Side-chain swaps in a nanobody against a bacterial dehydratase

A loop phenylalanine, with acidic residues nearby, is the most distinctive residue of this site on 4a-hydroxytetrahydrobiopterin dehydratase from Gammaproteobacteria. The binder is a 117-residue nanobody. All structures and outcomes here come from prediction, and none from experiment.

Target sequence: MSENNNGDDICSETEIDKYLEKHLTYWVNEGFSICRKYKTSGWQSTLMAVNAVAYLAETCWHHPDLEISYDLVSVRFTNHDAGGVTKKDLEMATRVDQLLSWTPGGDHDSVLVDPPNNIIINR

Starting nanobody: QVQLQESGGGLVEAGGSLRLSCLGSGLNSKFLIMGWFRQAPGKEREFVASIVTDGGPTNYADSVKGRFTISRDNAKNTVYLQMSSLKPEDTAVYYCAGLDLNLRQVWGQGTQVTVSS

Folding the sequences together gives this model.
Amino acid sequence: MSENNNGDDICSETEIDKYLEKHLTYWVNEGFSICRKYKTSGWQSTLMAVNAVAYLAETCWHHPDLEISYDLVSVRFTNHDAGGVTKKDLEMATRVDQLLSWTPGGDHDSVLVDPPNNIIINR
Amino acid sequence: QVQLQESGGGLVEAGGSLRLSCLGSGLNSKFLIMGWFRQAPGKEREFVASIVTDGGPTNYADSVKGRFTISRDNAKNTVYLQMSSLKPEDTAVYYCAGLDLNLRQVWGQGTQVTVSS
Repeated sequence: MSENNNGDDICSETEIDKYLEKHLTYWVNEGFSICRKYKTSGWQSTLMAVNAVAYLAETCWHHPDLEISYDLVSVRFTNHDAGGVTKKDLEMATRVDQLLSWTPGGDHDSVLVDPPNNIIINR
Repeated sequence: QVQLQESGGGLVEAGGSLRLSCLGSGLNSKFLIMGWFRQAPGKEREFVASIVTDGGPTNYADSVKGRFTISRDNAKNTVYLQMSSLKPEDTAVYYCAGLDLNLRQVWGQGTQVTVSS
């Protein structure tokens, strides 16, 4: 009898490492969690990133642990009930990356433009 | 300072058994998840087993499932790894690991397990 909620199954170390290598190159496998630190342009950019991630997490009902300082947002995912990194954690990390890393200047097909002075996420 | 201390490593013949222990100590040494990773020479560290400390599930790497058993002594802040049917491929430094209440990863210093053929 299979479980219907495969998103809560712990991913193997090989599965995690391959996923990070292919899709989440700035994220680190910490053992029981995955994490990326986003460098920002300062406090306003940090707060904007935090709020964007918070909105996404609530919409998807899978929440990270966040640490913030003046120009840094650390985003960490783990499934506390399952005891490690699950497919939900990997998908949420991917969606956070897509949300925070997209810029008009990096999108060949975009008619939008980068902001004149500051980029919100620097790395 | 939170610390994890492994013990029980050593030399054992193929097909044999060994029990590793991991004691958590220090201020704020409560963990949400505890478990074991291992690293053989020239290879990346790999997950072995984990236990969610508040009565949650255990998990095992496919390579050890059915041979290794993780358990916890609720009274002693200690996690065990019972290893059976050991193979030369199990030779590695075994690290105890924990995820604390602030979701910080804590690593032990490691204990060598050597399985002779």

Numbering is sequential along each chain and follows no antibody scheme. The phenylalanine is target F32, initially surrounded by binder I33, F37, S50, A97 and L99. Each step makes one swap in the current lead, the best design so far, which at first is the starting nanobody.

The Q105D variant is predicted to be less able to bind the target. Binder Q105, in CDR3, rests against target E30 and G31 and hydrogen bonds to the backbone of target F32. With aspartate, the nanobody has no reliable placement. A negative charge beside E30 may be the cause, and glutamine stays.

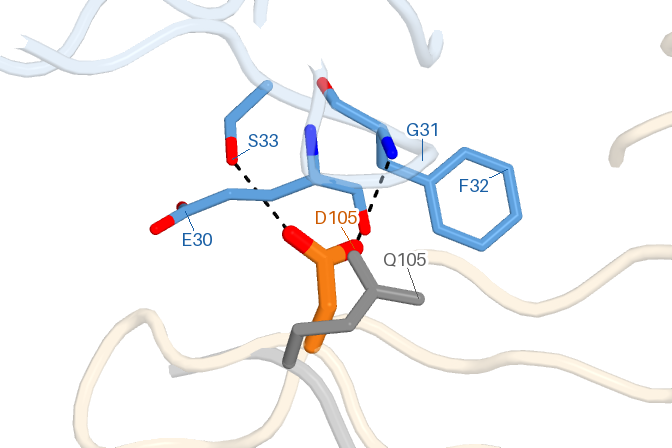
Q105D beside target E30, G31, F32 and S33, with the old side chain gray, the new one orange and target residues blue. In every panel, a dashed line is a polar contact in that particular model; a bond that most other predictions lack is treated as absent in the text.

S50F is likely a large setback. Binder S50, in CDR2, lies against target F32, and the variant cannot be positioned with confidence. A second aromatic ring might seem a natural partner for F32, but it probably needs more room than serine leaves. The swap is dropped.

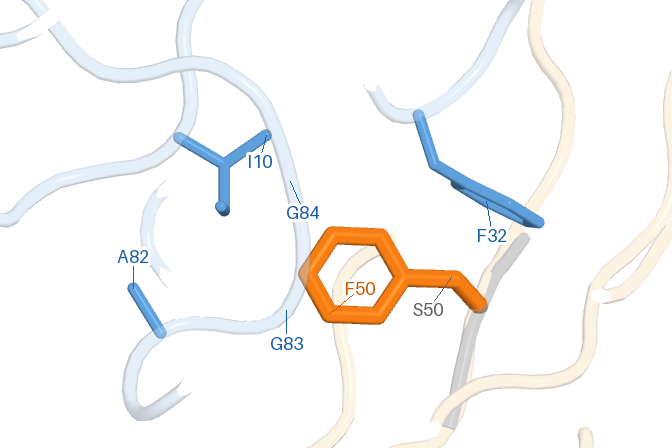
S50F, laid onto the earlier design's pose, near target I10, F32, A82 and G83.

Following N59E, the target is expected to be bound worse than by the current lead. Binder N59, in CDR2, touches target I10 and hydrogen bonds to the backbone of target A82. The variant's binding mode is uncertain. Glutamate is longer, charged and lacks the amide hydrogen bond donor, any of which could matter. Asparagine remains.

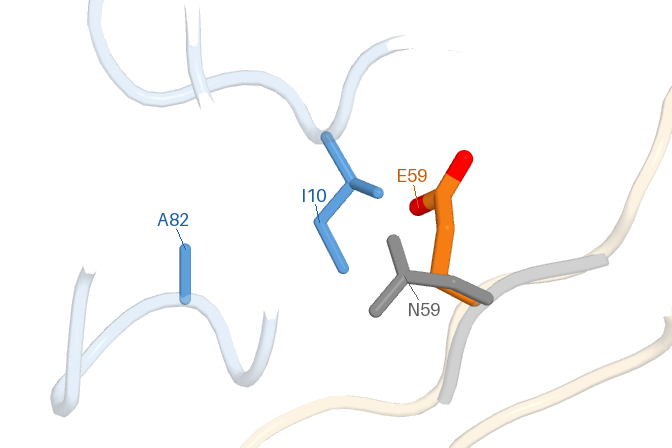
N59E with target I10 and A82.

The computed verdict on Q105T is a large gain. Threonine in this CDR3 position gives up glutamine's contact with target G31, but stays against E30 and hydrogen bonds to the backbones of both E30 and F32. Binder R104 also settles against target R76. A short, neutral hydroxyl side chain seems well matched to this stretch of backbone, without aspartate's charge. The variant becomes the current lead.

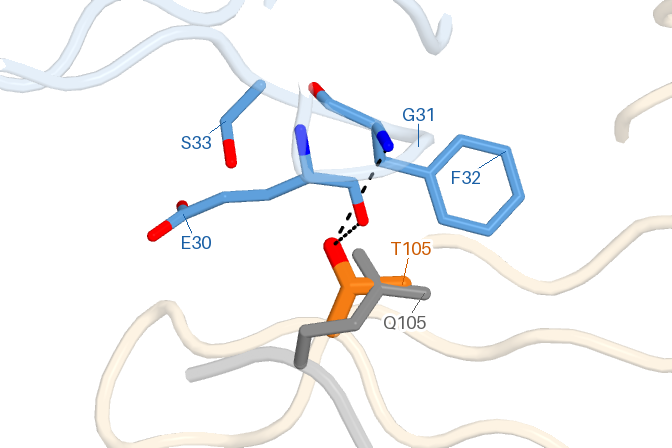
Q105T with target E30, G31, F32 and S33.

A97L, when placed in the current lead, shifts predicted binding sharply for the worse. Binder A97, at the base of CDR3, meets target F32 with only a methyl group. Leucine yields no dependable complex, plausibly because it takes space the ring needs. Alanine is kept.

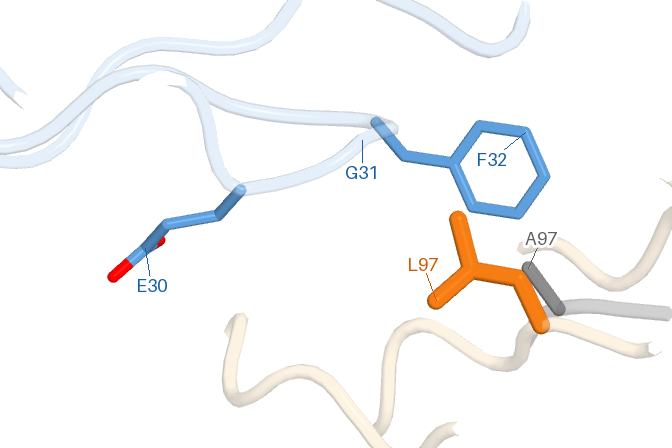
A97L near target E30, G31 and F32.

The S50E variant is predicted to be far less able to bind. In the current lead, binder S50 both touches target F32 and hydrogen bonds to the backbone of G83. With glutamate, the placement becomes unreliable. A larger, charged group probably fits poorly beside the ring, and the swap is discarded.

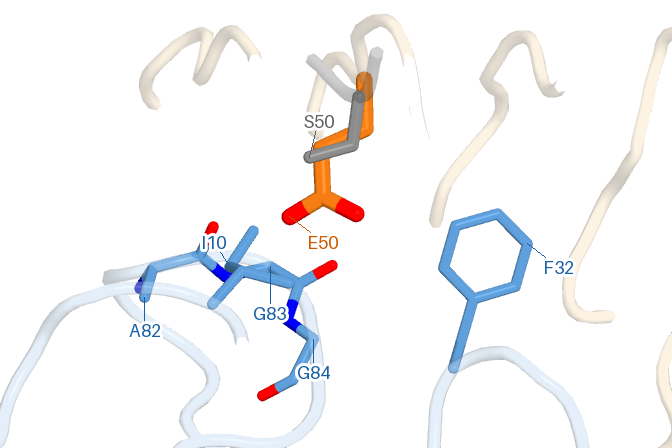
S50E near target I10, F32, A82 and G83.

L99V is likely a setback. Valine in this CDR3 position still touches target F32, as leucine does. However, binder R104 loses its packing against target R76, and binder T105 its hydrogen bond to the F32 backbone. The shorter side chain may let the loop shift, so leucine stays.

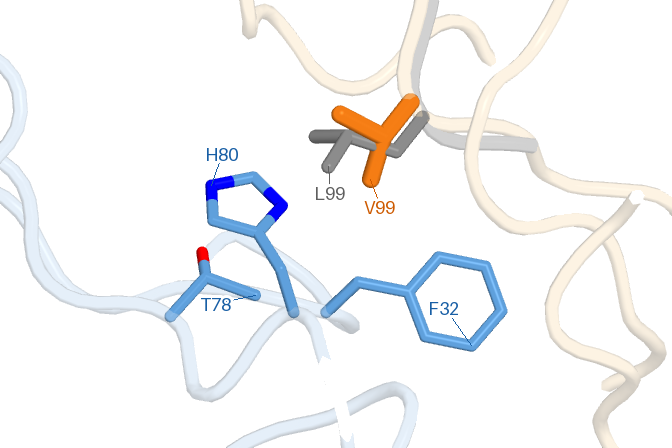
L99V with target F32, T78 and H80.

Following L99W, the target is expected to be bound far worse than by the current lead. Tryptophan keeps leucine's contact with target F32 and reaches T78 and H80 as well. These added contacts do not explain the loss, though the bulky ring may be hard to accommodate. The lead is unchanged.

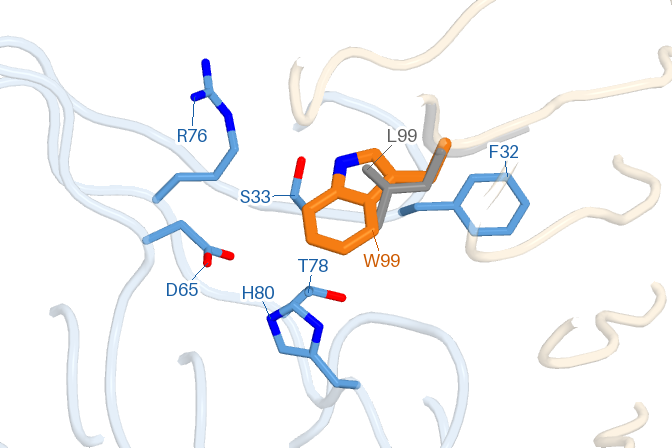
L99W with target F32, T78, H80 and neighboring residues.

The computed verdict on G35N is a large loss. Binder G35, at the end of CDR1, only grazes target F32, and the asparagine variant has no trustworthy placement. The absence of a side chain may be what leaves room for the ring. Glycine is retained.

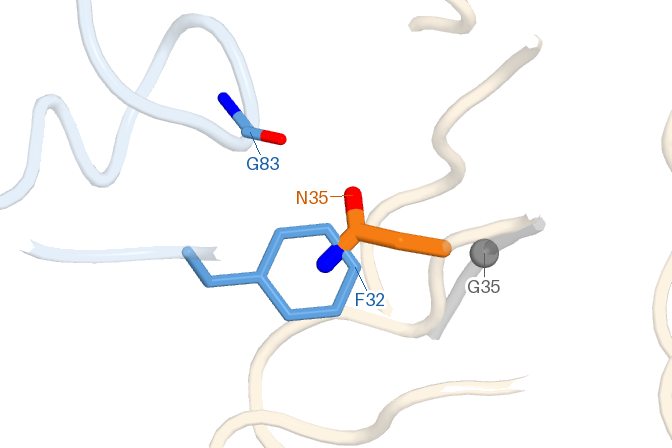
G35N, laid onto the earlier design's pose, near target F32 and G83.

S50K, when placed in the current lead, shifts predicted binding unfavorably. Lysine keeps serine's contact with target F32 and its hydrogen bond to the G83 backbone, and also leans on G83. Binder L32 and I33 now reach target H80. Meanwhile binder F47 trades target I10 for E13, binder F37 loses E13, and the salt bridge from binder R45 to E13 breaks. Flexible lysine appears to fit better than phenylalanine or glutamate, but only by shifting the interface. Serine stays.

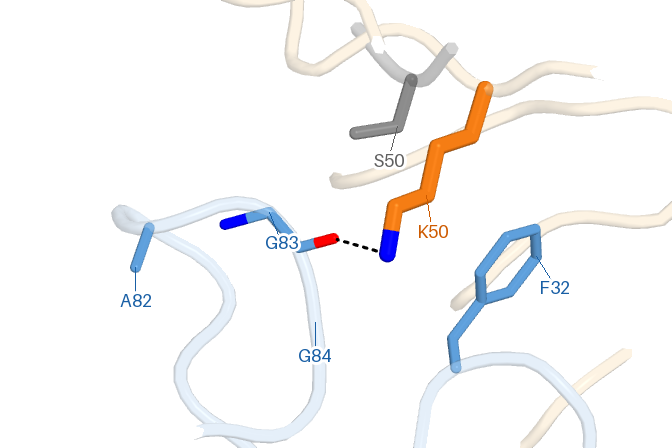
S50K with target F32, A82, G83 and G84.

The R104W variant is predicted to be far less able to bind. Binder R104, in CDR3, forms a salt bridge with target E67 and lies along target R76 despite their like charges. Tryptophan cannot form that bridge, which may be why no convincing complex emerges. Arginine is kept.

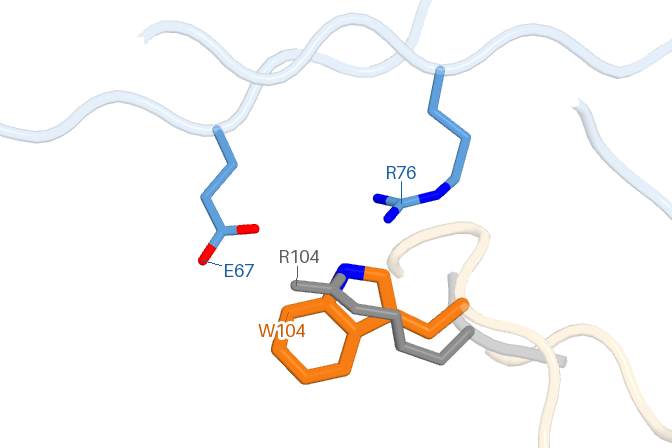
R104W with target E67 and R76.

N102R is likely an improvement. Binder N102, in CDR3, has no consistent contact with the target. Arginine forms a salt bridge with target D65 and a hydrogen bond to the L66 backbone, so its length and charge appear to suit this acidic strand. Binder L32 and I33 also meet target H80, and the backbone of binder L103 hydrogen bonds to target S33. This variant takes over as the current lead.

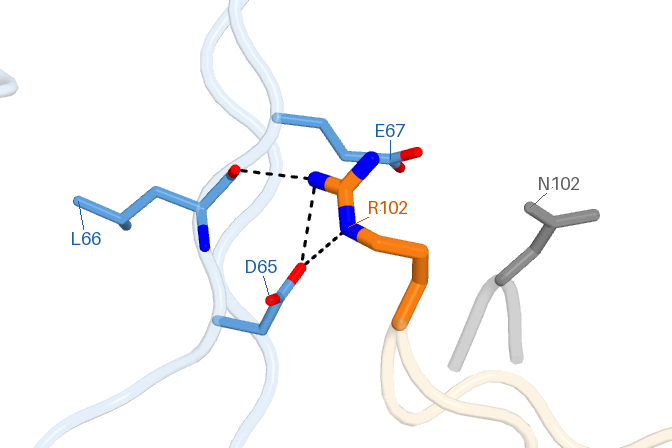
N102R with target D65, L66 and E67.

Following L99M, the target is expected to be bound worse than by the current lead. Methionine keeps the contact with target F32 and adds T78, while binder T105 gains packing against F32. However, binder L32 and I33 lose target H80, and binder S50 loses F32. With valine and tryptophan also faring worse, leucine's particular shape seems to matter, and it stays.

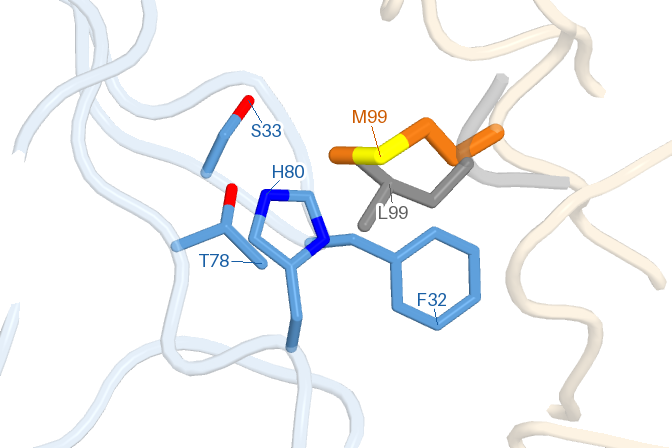
L99M with target F32, S33, T78 and H80.

The computed verdict on L103Y is a large gain. Binder L103, in CDR3, lies across target D65, R76 and T78, with its backbone hydrogen bonded to target S33. Tyrosine preserves all of this, extends to P64 and H80, and hydrogen bonds to H80. Binder L99 also gains contact with T78. A flat ring with a polar tip probably suits this broad, partly polar surface. The variant becomes the current lead.

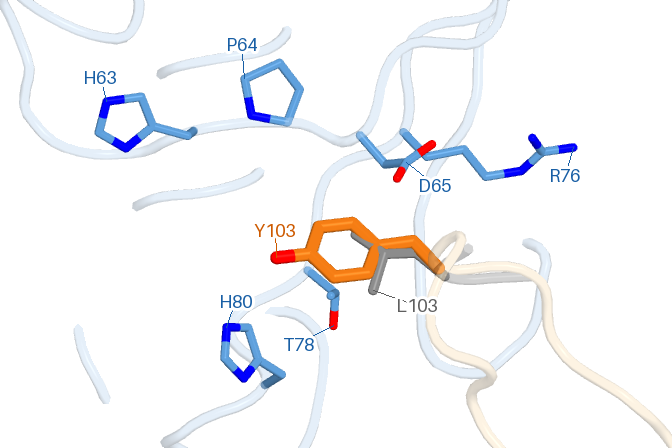
L103Y with target P64, D65, R76, T78 and H80.

G98R, when placed in the current lead, shifts predicted binding sharply for the worse. Binder G98, in CDR3, only brushes target F32, and with arginine the binding mode is unresolved. The long side chain may crowd the ring, or the loop may need glycine's flexibility. The swap is dropped.

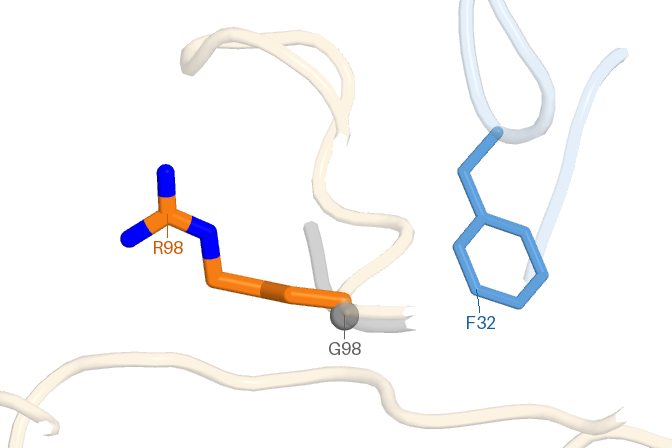
G98R, laid onto the earlier design's pose, near target F32.

The T105L variant is predicted to be far less able to bind. Binder T105 hydrogen bonds to the backbones of target E30 and F32, which leucine's side chain cannot do, and the variant has no reliable placement. With the aspartate result, this suggests that the position needs a polar but uncharged group. Threonine remains.

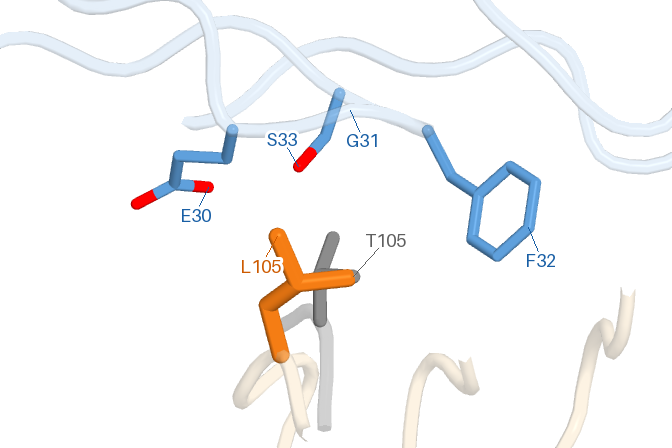
T105L with target E30, G31, F32 and S33.

The best design overall carries Q105T, N102R and L103Y, all in CDR3. It is predicted to bind far better than the starting nanobody, and its interface is modelled with confidence.

Final nanobody: QVQLQESGGGLVEAGGSLRLSCLGSGLNSKFLIMGWFRQAPGKEREFVASIVTDGGPTNYADSVKGRFTISRDNAKNTVYLQMSSLKPEDTAVYYCAGLDLRYRTVWGQGTQVTVSS

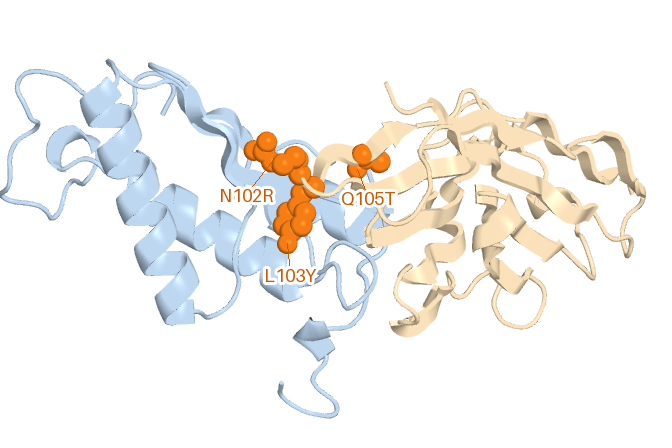
The whole final complex, with the target pale blue, the binder pale orange and side chains that differ from the start as orange spheres.

The predictions favor a binder that cradles target F32 without crowding it. Binder I33, F37 and L99 supply hydrophobic contact, with leucine preferred to every replacement tried at 99, while G35, S50, A97 and G98 are best left small. Neutral polar side chains suit the target's loop backbone, with binder T105 bonding to E30 and F32, and binder N59 to A82. Along the target's strands, the predictions favor arginines at binder 102 and 104 to pair with D65 and E67, and tyrosine at 103 to span the surface from P64 to H80. They disfavor added bulk around F32, acidic residues at binder 50, 59 and 105, and hydrophobic replacements that remove the salt bridge at 104 or the hydrogen bonds at 105.